# Reshaping a nanobody against a DUF1311 protein

Our target is a DUF1311 domain-containing protein from Pseudomonadota. The site we are looking at is mostly helical, with hydrophobic side chains lying among polar ones.

The target sequence: MRHGFLCAVATLPWLVSPAAAQSIPRYEVTAYCQQVADVSGGSSMIYNGCMKMEQEAYDTLKTSWPGIPSRMRTYCDDVGKVSGGSYSILKGCLDMESDAAANKQEFKY

Our starting binder, a 114-residue nanobody: QVQLVESGGGLVQVGGSLRLSCVVSGSIFGFYSVGWYRQAPGKRREMVADIYANGATLYAGSVKGRFTISRDNAKKTSYLQMNNVKPEDTGVYYCRLWNWDTYWGQGTQVTVSS

Here is the predicted structure of the unmutated complex.
Amino acid sequence: MRHGFLCAVATLPWLVSPAAAQSIPRYEVTAYCQQVADVSGGSSMIYNGCMKMEQEAYDTLKTSWPGIPSRMRTYCDDVGKVSGGSYSILKGCLDMESDAAANKQEFKY
Amino acid sequence: QVQLVESGGGLVQVGGSLRLSCVVSGSIFGFYSVGWYRQAPGKRREMVADIYANGATLYAGSVKGRFTISRDNAKKTSYLQMNNVKPEDTGVYYCRLWNWDTYWGQGTQVTVSS
């Protein structure tokens, strides 16, 4: 019997997932803002204000997202997801991380 | 316009409890997330806990299980309940009111003594 060739299992190591990290994450903004309104008494004014703030944050971040360091994007996306997904929360995290990176603590003897 | 006033700091023994308050005026509080941060002498300000406008929370690993953040939108107030405090919890505690804007309070001192 001449067919003893087992094809090697093509277990390609997934070394990099570059494309997934380059797009701004997609959050369920409507669900987030409904939750904000519900906590604040169910007000349509609060819902609409939340949606406007989320849109502003998204529009700002959409432009800047590719230039944000990968570690910062990953960390702050995790923070944004804990809230259920908010671009205002994502932006607030990124602003704090950017300030910290620009103002690193010095040690003095 | 927007003002944040922290209170409730002071001296507390190791293992004790303390409750901090942050009262906010001049804003629609329900739009904002609230963060508590702390700064020990010679160290950078670090995140302690966040409570988001939808009520979800996030804690630093060093305080998880010991500290509880909460908010009362009717009183425009956030609370940080500090239980089982440790010497490393010593520092100035600041509240942060934020979404796309950020506002800080002046801070309240917490000192944990043995």

Every structure and outcome here is computed, and none has been measured. Residues are numbered sequentially along each chain, without an antibody numbering scheme. We compare each mutant with the best design so far, and substitutions are always in the binder.

## Ala56→Pro

We begin in CDR2, where Ala56 rests against the target's Ser83. The predicted effect of proline is negative. No reliable binding pose emerges, perhaps because the ring restricts the loop's backbone.

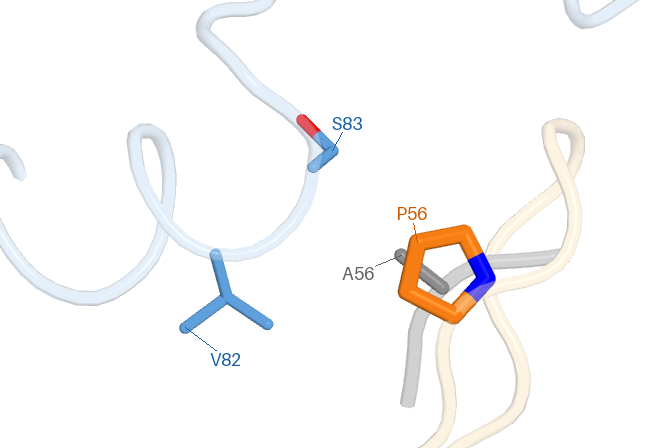
Ala56→Pro beside target Val82 and Ser83, with the old side chain gray, the new one orange and the target blue. In every panel, a dashed line is a polar contact in that particular model; the text counts only contacts that most of the models share.

## Phe31→Gln/Ala56→Val

Phe31, in CDR1, lies on target Ile46, Gly49 and Met53, while Ala56 meets Ser83. This mutant is predicted to bind much more weakly, with no dependable pose. A polar amide may suit that greasy patch poorly, though valine could also be responsible.

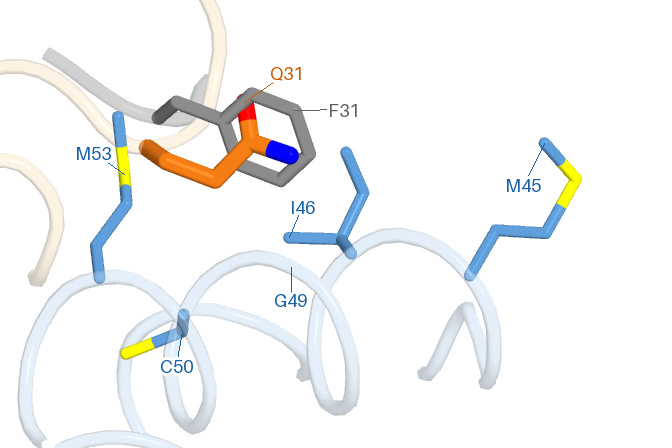
Phe31→Gln near target Ile46, Gly49 and Met53.

## Phe31→Pro/Asn54→Ser

Now Phe31 changes along with Asn54, a CDR2 residue that packs against target Tyr32, Gln35 and Val36 and hydrogen-bonds to Gln35 and the Ser83 backbone. The pair is expected to hurt badly. The pose becomes uncertain, plausibly because both replacements offer less packing surface.

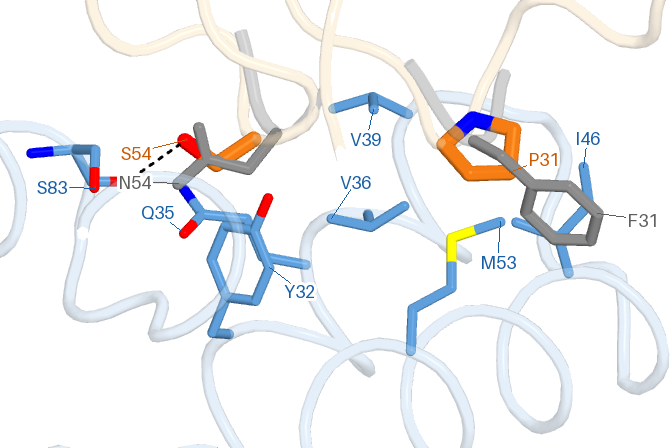
Phe31→Pro/Asn54→Ser with target Tyr32, Gln35, Val36, Ile46 and Met53.

## Asn54→Ser

Here is that serine alone, replacing the asparagine between target Gln35 and Ser83. It is predicted to be very harmful, leaving no trustworthy pose. So serine suffices for a large loss, possibly because it fills this spot too sparsely.

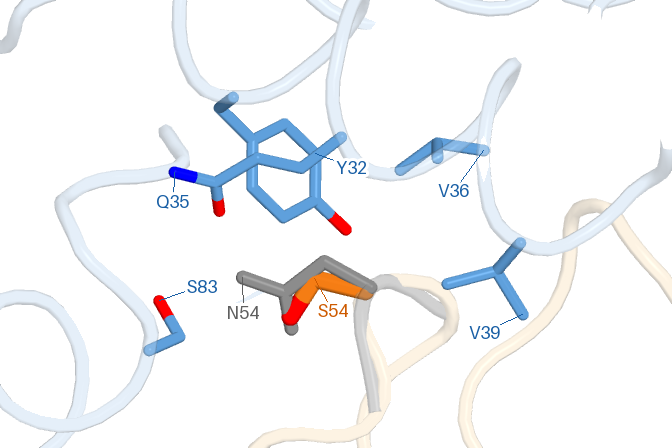
Asn54→Ser, overlaid on the earlier pose, near target Tyr32, Gln35, Val36 and Ser83.

## Trp100→Ser

In CDR3, Trp100 leans on target Lys91. With serine, the nanobody is predicted to bind better, and we carry this substitution forward. Ser100 hydrogen-bonds to target Glu56 and, through its backbone, to Lys91; binder Phe31 also reaches Cys50. A small polar residue probably suits these charged neighbors better than a bulky ring.

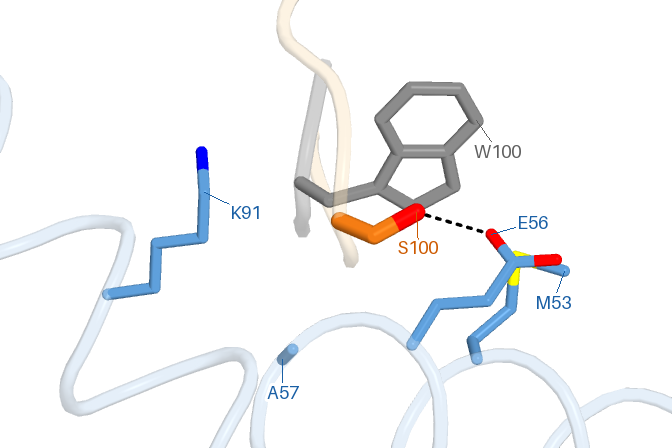
Trp100→Ser between target Glu56 and Lys91.

## Leu58→Pro/Ser100→Gly

Leu58, in CDR2, covers target Val79 and Val82, and Ser100 bonds to Glu56 and Lys91. The predicted effect is strongly negative. Pro58 has no lasting contact, and Gly100 retains only the backbone bond to Lys91. Binder Tyr32 gains target Met53 while Phe31 loses Cys50. Either substitution could explain the decline.

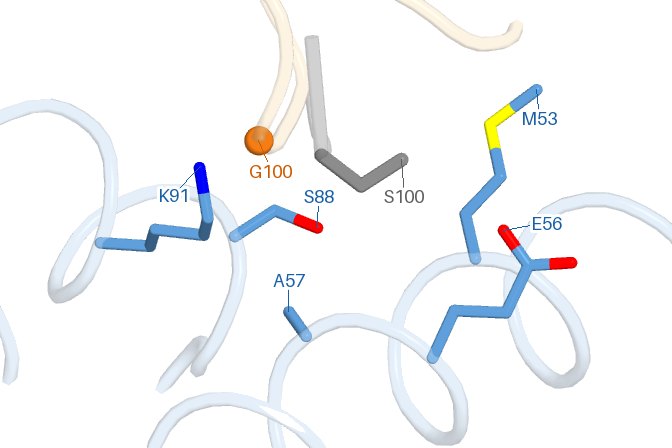
Ser100→Gly near target Glu56 and Lys91.

## Asn54→Pro

We return to Asn54, with its hydrogen bonds to target Gln35 and Ser83. Proline is predicted to be harmless, with no clear gain, so we keep asparagine. The bonds disappear, but packing on target Tyr32, Gln35 and Val36 survives, and CDR3 picks up target Ser88. Given the serine result, a snug fit seems to matter more here than hydrogen bonding.

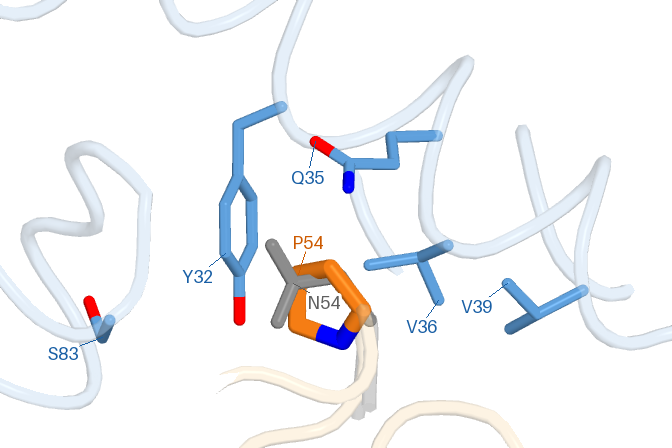
Asn54→Pro against target Tyr32, Gln35 and Val36.

## Arg96→Asp/Ser100→Gln

Arg96, in CDR3, packs on target Gly92 and Met96 and hydrogen-bonds to the Gly92 backbone; Ser100 bonds to Glu56 and Lys91. We get a mutant predicted to bind far worse, without a convincing pose. Aspartate's reversed charge near target Asp95 is one suspect, but glutamine may contribute.

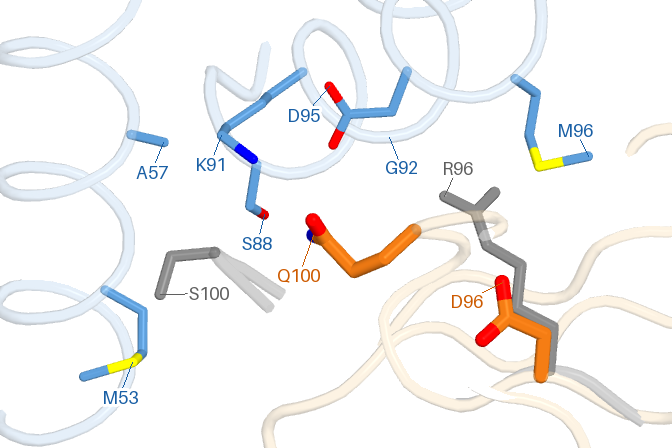
Arg96→Asp/Ser100→Gln, overlaid on the earlier pose, near target Lys91, Gly92, Asp95 and Met96.

## Ser33→Gly

Ser33, in CDR1, only grazes target Tyr32 and Ile89. Glycine is expected to hurt a great deal, and no pose is dependable. Such faint contacts do not explain this; added backbone flexibility might.

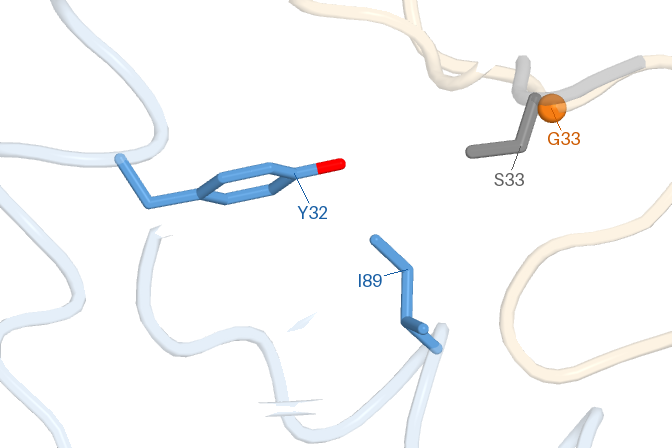
Ser33→Gly near target Tyr32 and Ile89.

## Arg96→Lys/Ser100→Asp

These substitutions replace the arginine on target Gly92 and Met96 and the serine bonded to Glu56. Together they are predicted to be very harmful, and the pose is unresolved. Aspartate might repel Glu56, while lysine lacks arginine's broad hydrogen-bonding head.

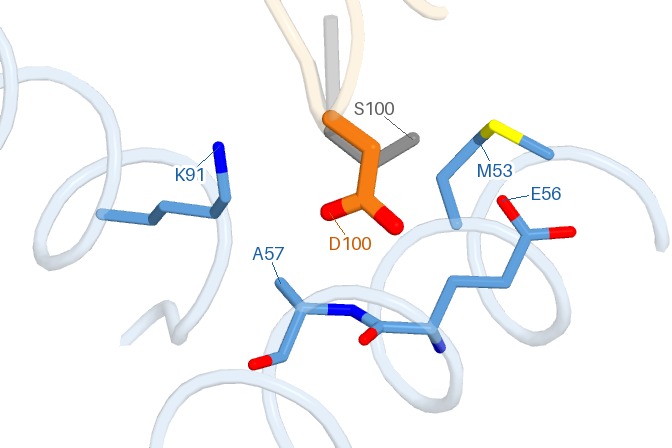
Ser100→Asp, overlaid on the earlier pose, near target Glu56 and Lys91.

## Ala53→Val/Arg96→Tyr

Ala53, in CDR2, touches target Val36, and Arg96 holds the Gly92 backbone. Again the predicted effect is strongly negative, with no reliable pose. Valine could crowd the helix, or tyrosine could be a poor stand-in for arginine.

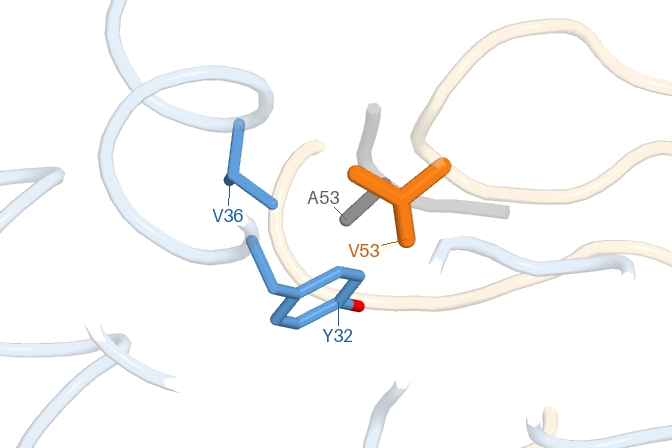
Ala53→Val beside target Tyr32 and Val36.

## Arg96→Asn

This time only Arg96 changes, where it lies along target Gly92 and Met96. The mutant is predicted to bind much more weakly and finds no convincing pose. Asparagine can donate hydrogen bonds, but probably lacks the reach.

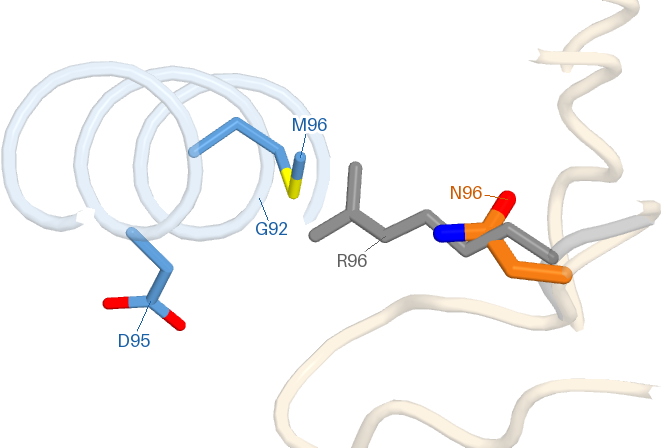
Arg96→Asn, overlaid on the earlier pose, near target Gly92, Asp95 and Met96.

## Ala53→Trp/Asn99→Thr

Ala53 sits against target Val36, and Asn99, in CDR3, against Met53. This combination is expected to hurt severely. The pose is uncertain; tryptophan may be too large for the space, although we cannot separate its effect from threonine's.

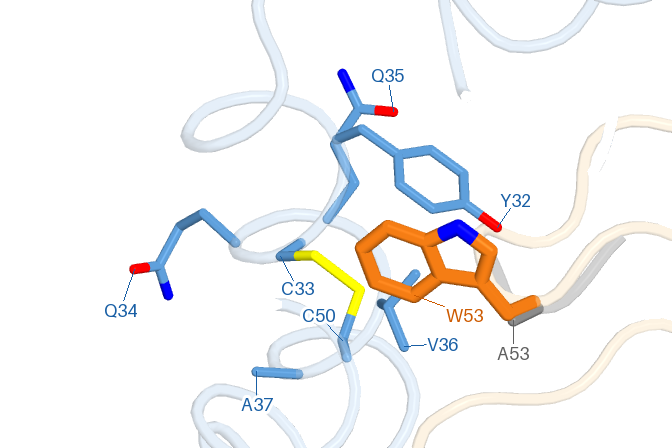
Ala53→Trp, overlaid on the earlier pose, near target Tyr32, Gln35 and Val36.

## Asn99→Ser/Ser100→Asp

Next come two neighbors, Asn99 on target Met53 and Ser100 bonded to Glu56 and Lys91. The nanobody is predicted to bind much worse, and cannot be placed with confidence. Reduced packing at 99 or repulsion from Glu56 at 100 could account for it.

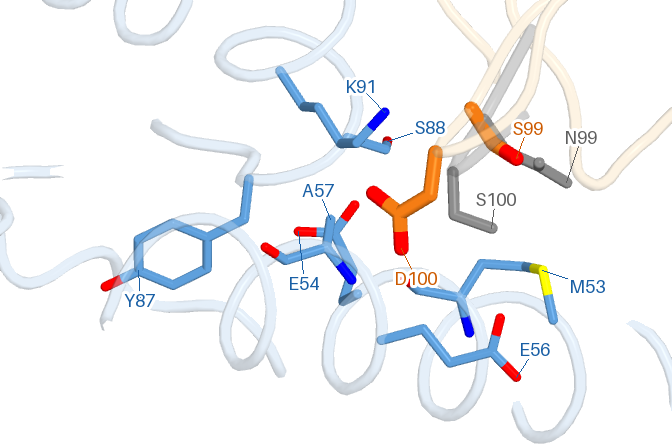
Asn99→Ser/Ser100→Asp, overlaid on the earlier pose, near target Met53, Glu56 and Lys91.

## Arg96→Lys

Lysine alone preserves the charge of the arginine that contacts target Gly92 and Met96. Its predicted effect is strongly negative. Lys96 loses the Gly92 bond and only brushes target Met96. CDR3 gains Ser88, but binder Tyr37 leaves Met96, Phe31 leaves Cys50, and Gly42 loses its bond to Gln105. Charge is evidently insufficient; arginine's length and flat guanidinium group probably matter.

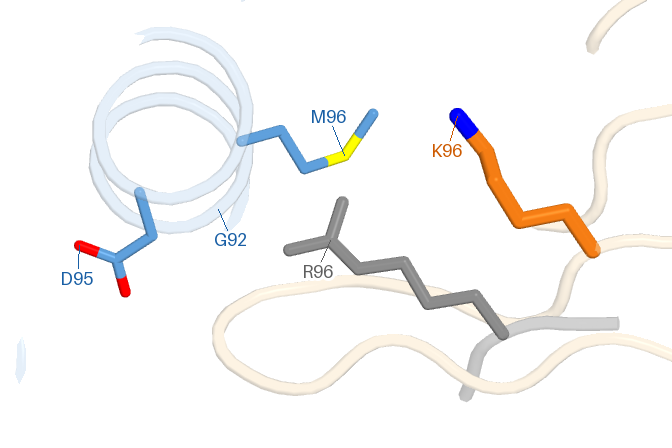
Arg96→Lys beside target Gly92, Asp95 and Met96.

## Tyr52→Phe/Asn54→Pro

Tyr52, in CDR2, packs on target Val82, Ser83 and Ile89, and Asn54 bonds to Gln35 and Ser83. This mutant is predicted to bind far more tightly, and we keep both substitutions.

Phe52 adds target Val79, Pro54 keeps the packing, and CDR3 gains Ser88. Binder Leu58 lets go of Val79, and framework bonds to target Gln105 vanish. Proline alone brought similar new contacts without a gain, which points to phenylalanine, alone or in concert with proline. Dropping the hydroxyl plausibly spares the cost of burying a polar group in a hydrophobic patch.

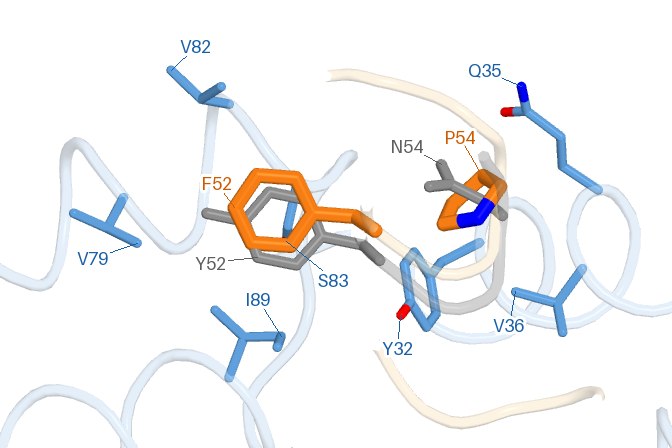
Tyr52→Phe/Asn54→Pro against target Tyr32, Val36, Val79, Val82 and Ile89.

## Ser33→Asn/Pro54→Tyr

Ser33 just skims target Ile89, while Pro54 fits against Tyr32, Gln35 and Val36. Changing both is predicted to be highly harmful, and no reliable pose remains. Each replacement is larger, so crowding at either position is possible.

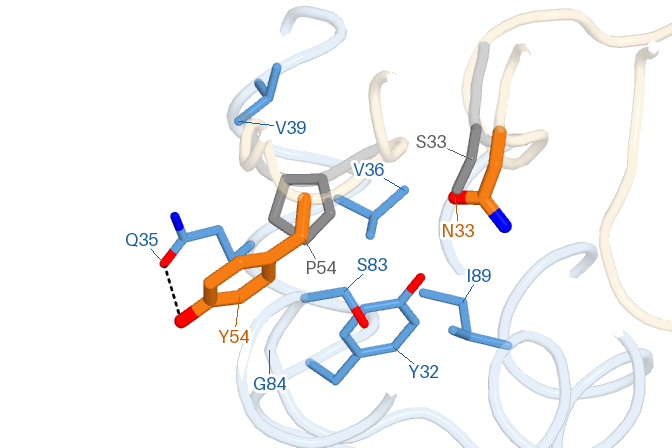
Ser33→Asn/Pro54→Tyr near target Tyr32, Gln35, Val36 and Ile89.

## Ser27→Ile/Leu58→Ile

Ser27, in CDR1, hardly reaches target Ile46, and Leu58 rests on Val82. The predicted effect is neutral, so neither substitution is kept. Ile27 makes no lasting contact and Ile58 still covers Val82, apparently doing leucine's job.

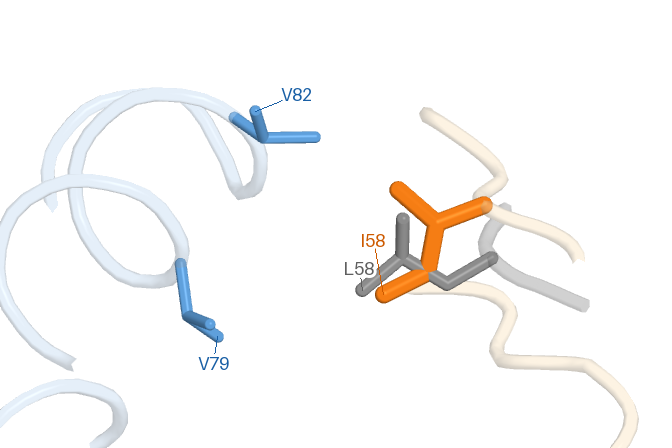
Leu58→Ile near target Val79 and Val82.

## Gly30→Ala/Phe31→Leu

In CDR1, Gly30 lightly touches target Val36, Ser40 and Ile46, and Phe31 covers Ile46, Gly49, Cys50 and Met53. The pair is predicted to be helpful, and we keep it. Both positions retain their partners, while binder Asn99 gains a hydrogen bond to target Tyr32, and Ser100 packs on Ser88 and bonds to Lys91. Alanine may steady the loop, or leucine may fit more closely; we cannot credit either alone.

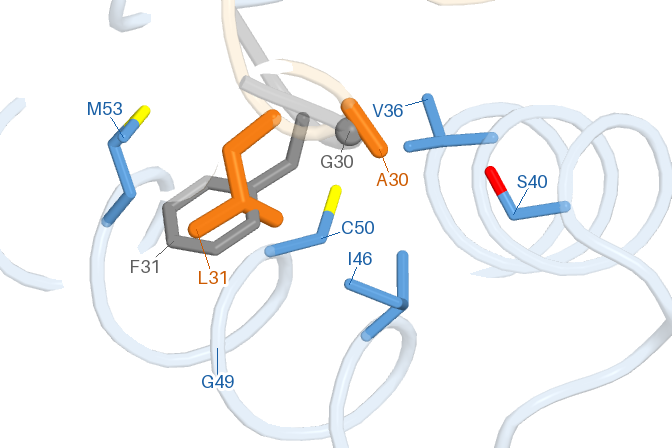
Gly30→Ala/Phe31→Leu near target Val36, Ile46, Cys50 and Met53.

## The resulting design

That mutant is our overall best, carrying Gly30→Ala/Phe31→Leu/Tyr52→Phe/Asn54→Pro/Trp100→Ser. It is predicted to bind far better than the starting nanobody, with a confidently modelled interface.

Its sequence: QVQLVESGGGLVQVGGSLRLSCVVSGSIFALYSVGWYRQAPGKRREMVADIFAPGATLYAGSVKGRFTISRDNAKKTSYLQMNNVKPEDTGVYYCRLWNSDTYWGQGTQVTVSS

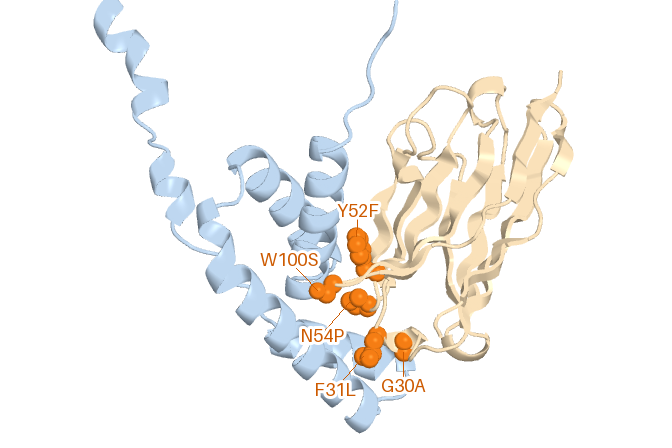
The final complex, with the target pale blue, the binder pale orange and the changed side chains as orange spheres.

## What this target wants

The predictions favor close hydrophobic packing from CDR1 and CDR2. Binder position 31 suits leucine or phenylalanine over target Ile46, Gly49, Cys50 and Met53. Position 52 favors phenylalanine, at least alongside Pro54, on target Val79, Val82 and Ile89, with leucine or isoleucine at 58 on Val82. Compact Ala53 and Pro54 fit against target Val36.

In CDR3, the models favor Trp98 on target Ile89 and Gly92, followed by small polar residues: Asn99 bonds to target Tyr32, Ser88 and Gly92, and Ser100 to Ser88 and Lys91. From the framework, Tyr37 and Trp104 cover target Met96, and Asn73 bonds to Ser40.

The predictions also favor retaining the binder's Arg96, although it is not among the final design's main contacts and may partly support the loop. They argue against lysine or asparagine there, glycine at 33, serine at 54 and proline at 56. Bulk at 53 or 54 and aspartate at 100 also look unfavorable, but we have seen those only alongside other substitutions.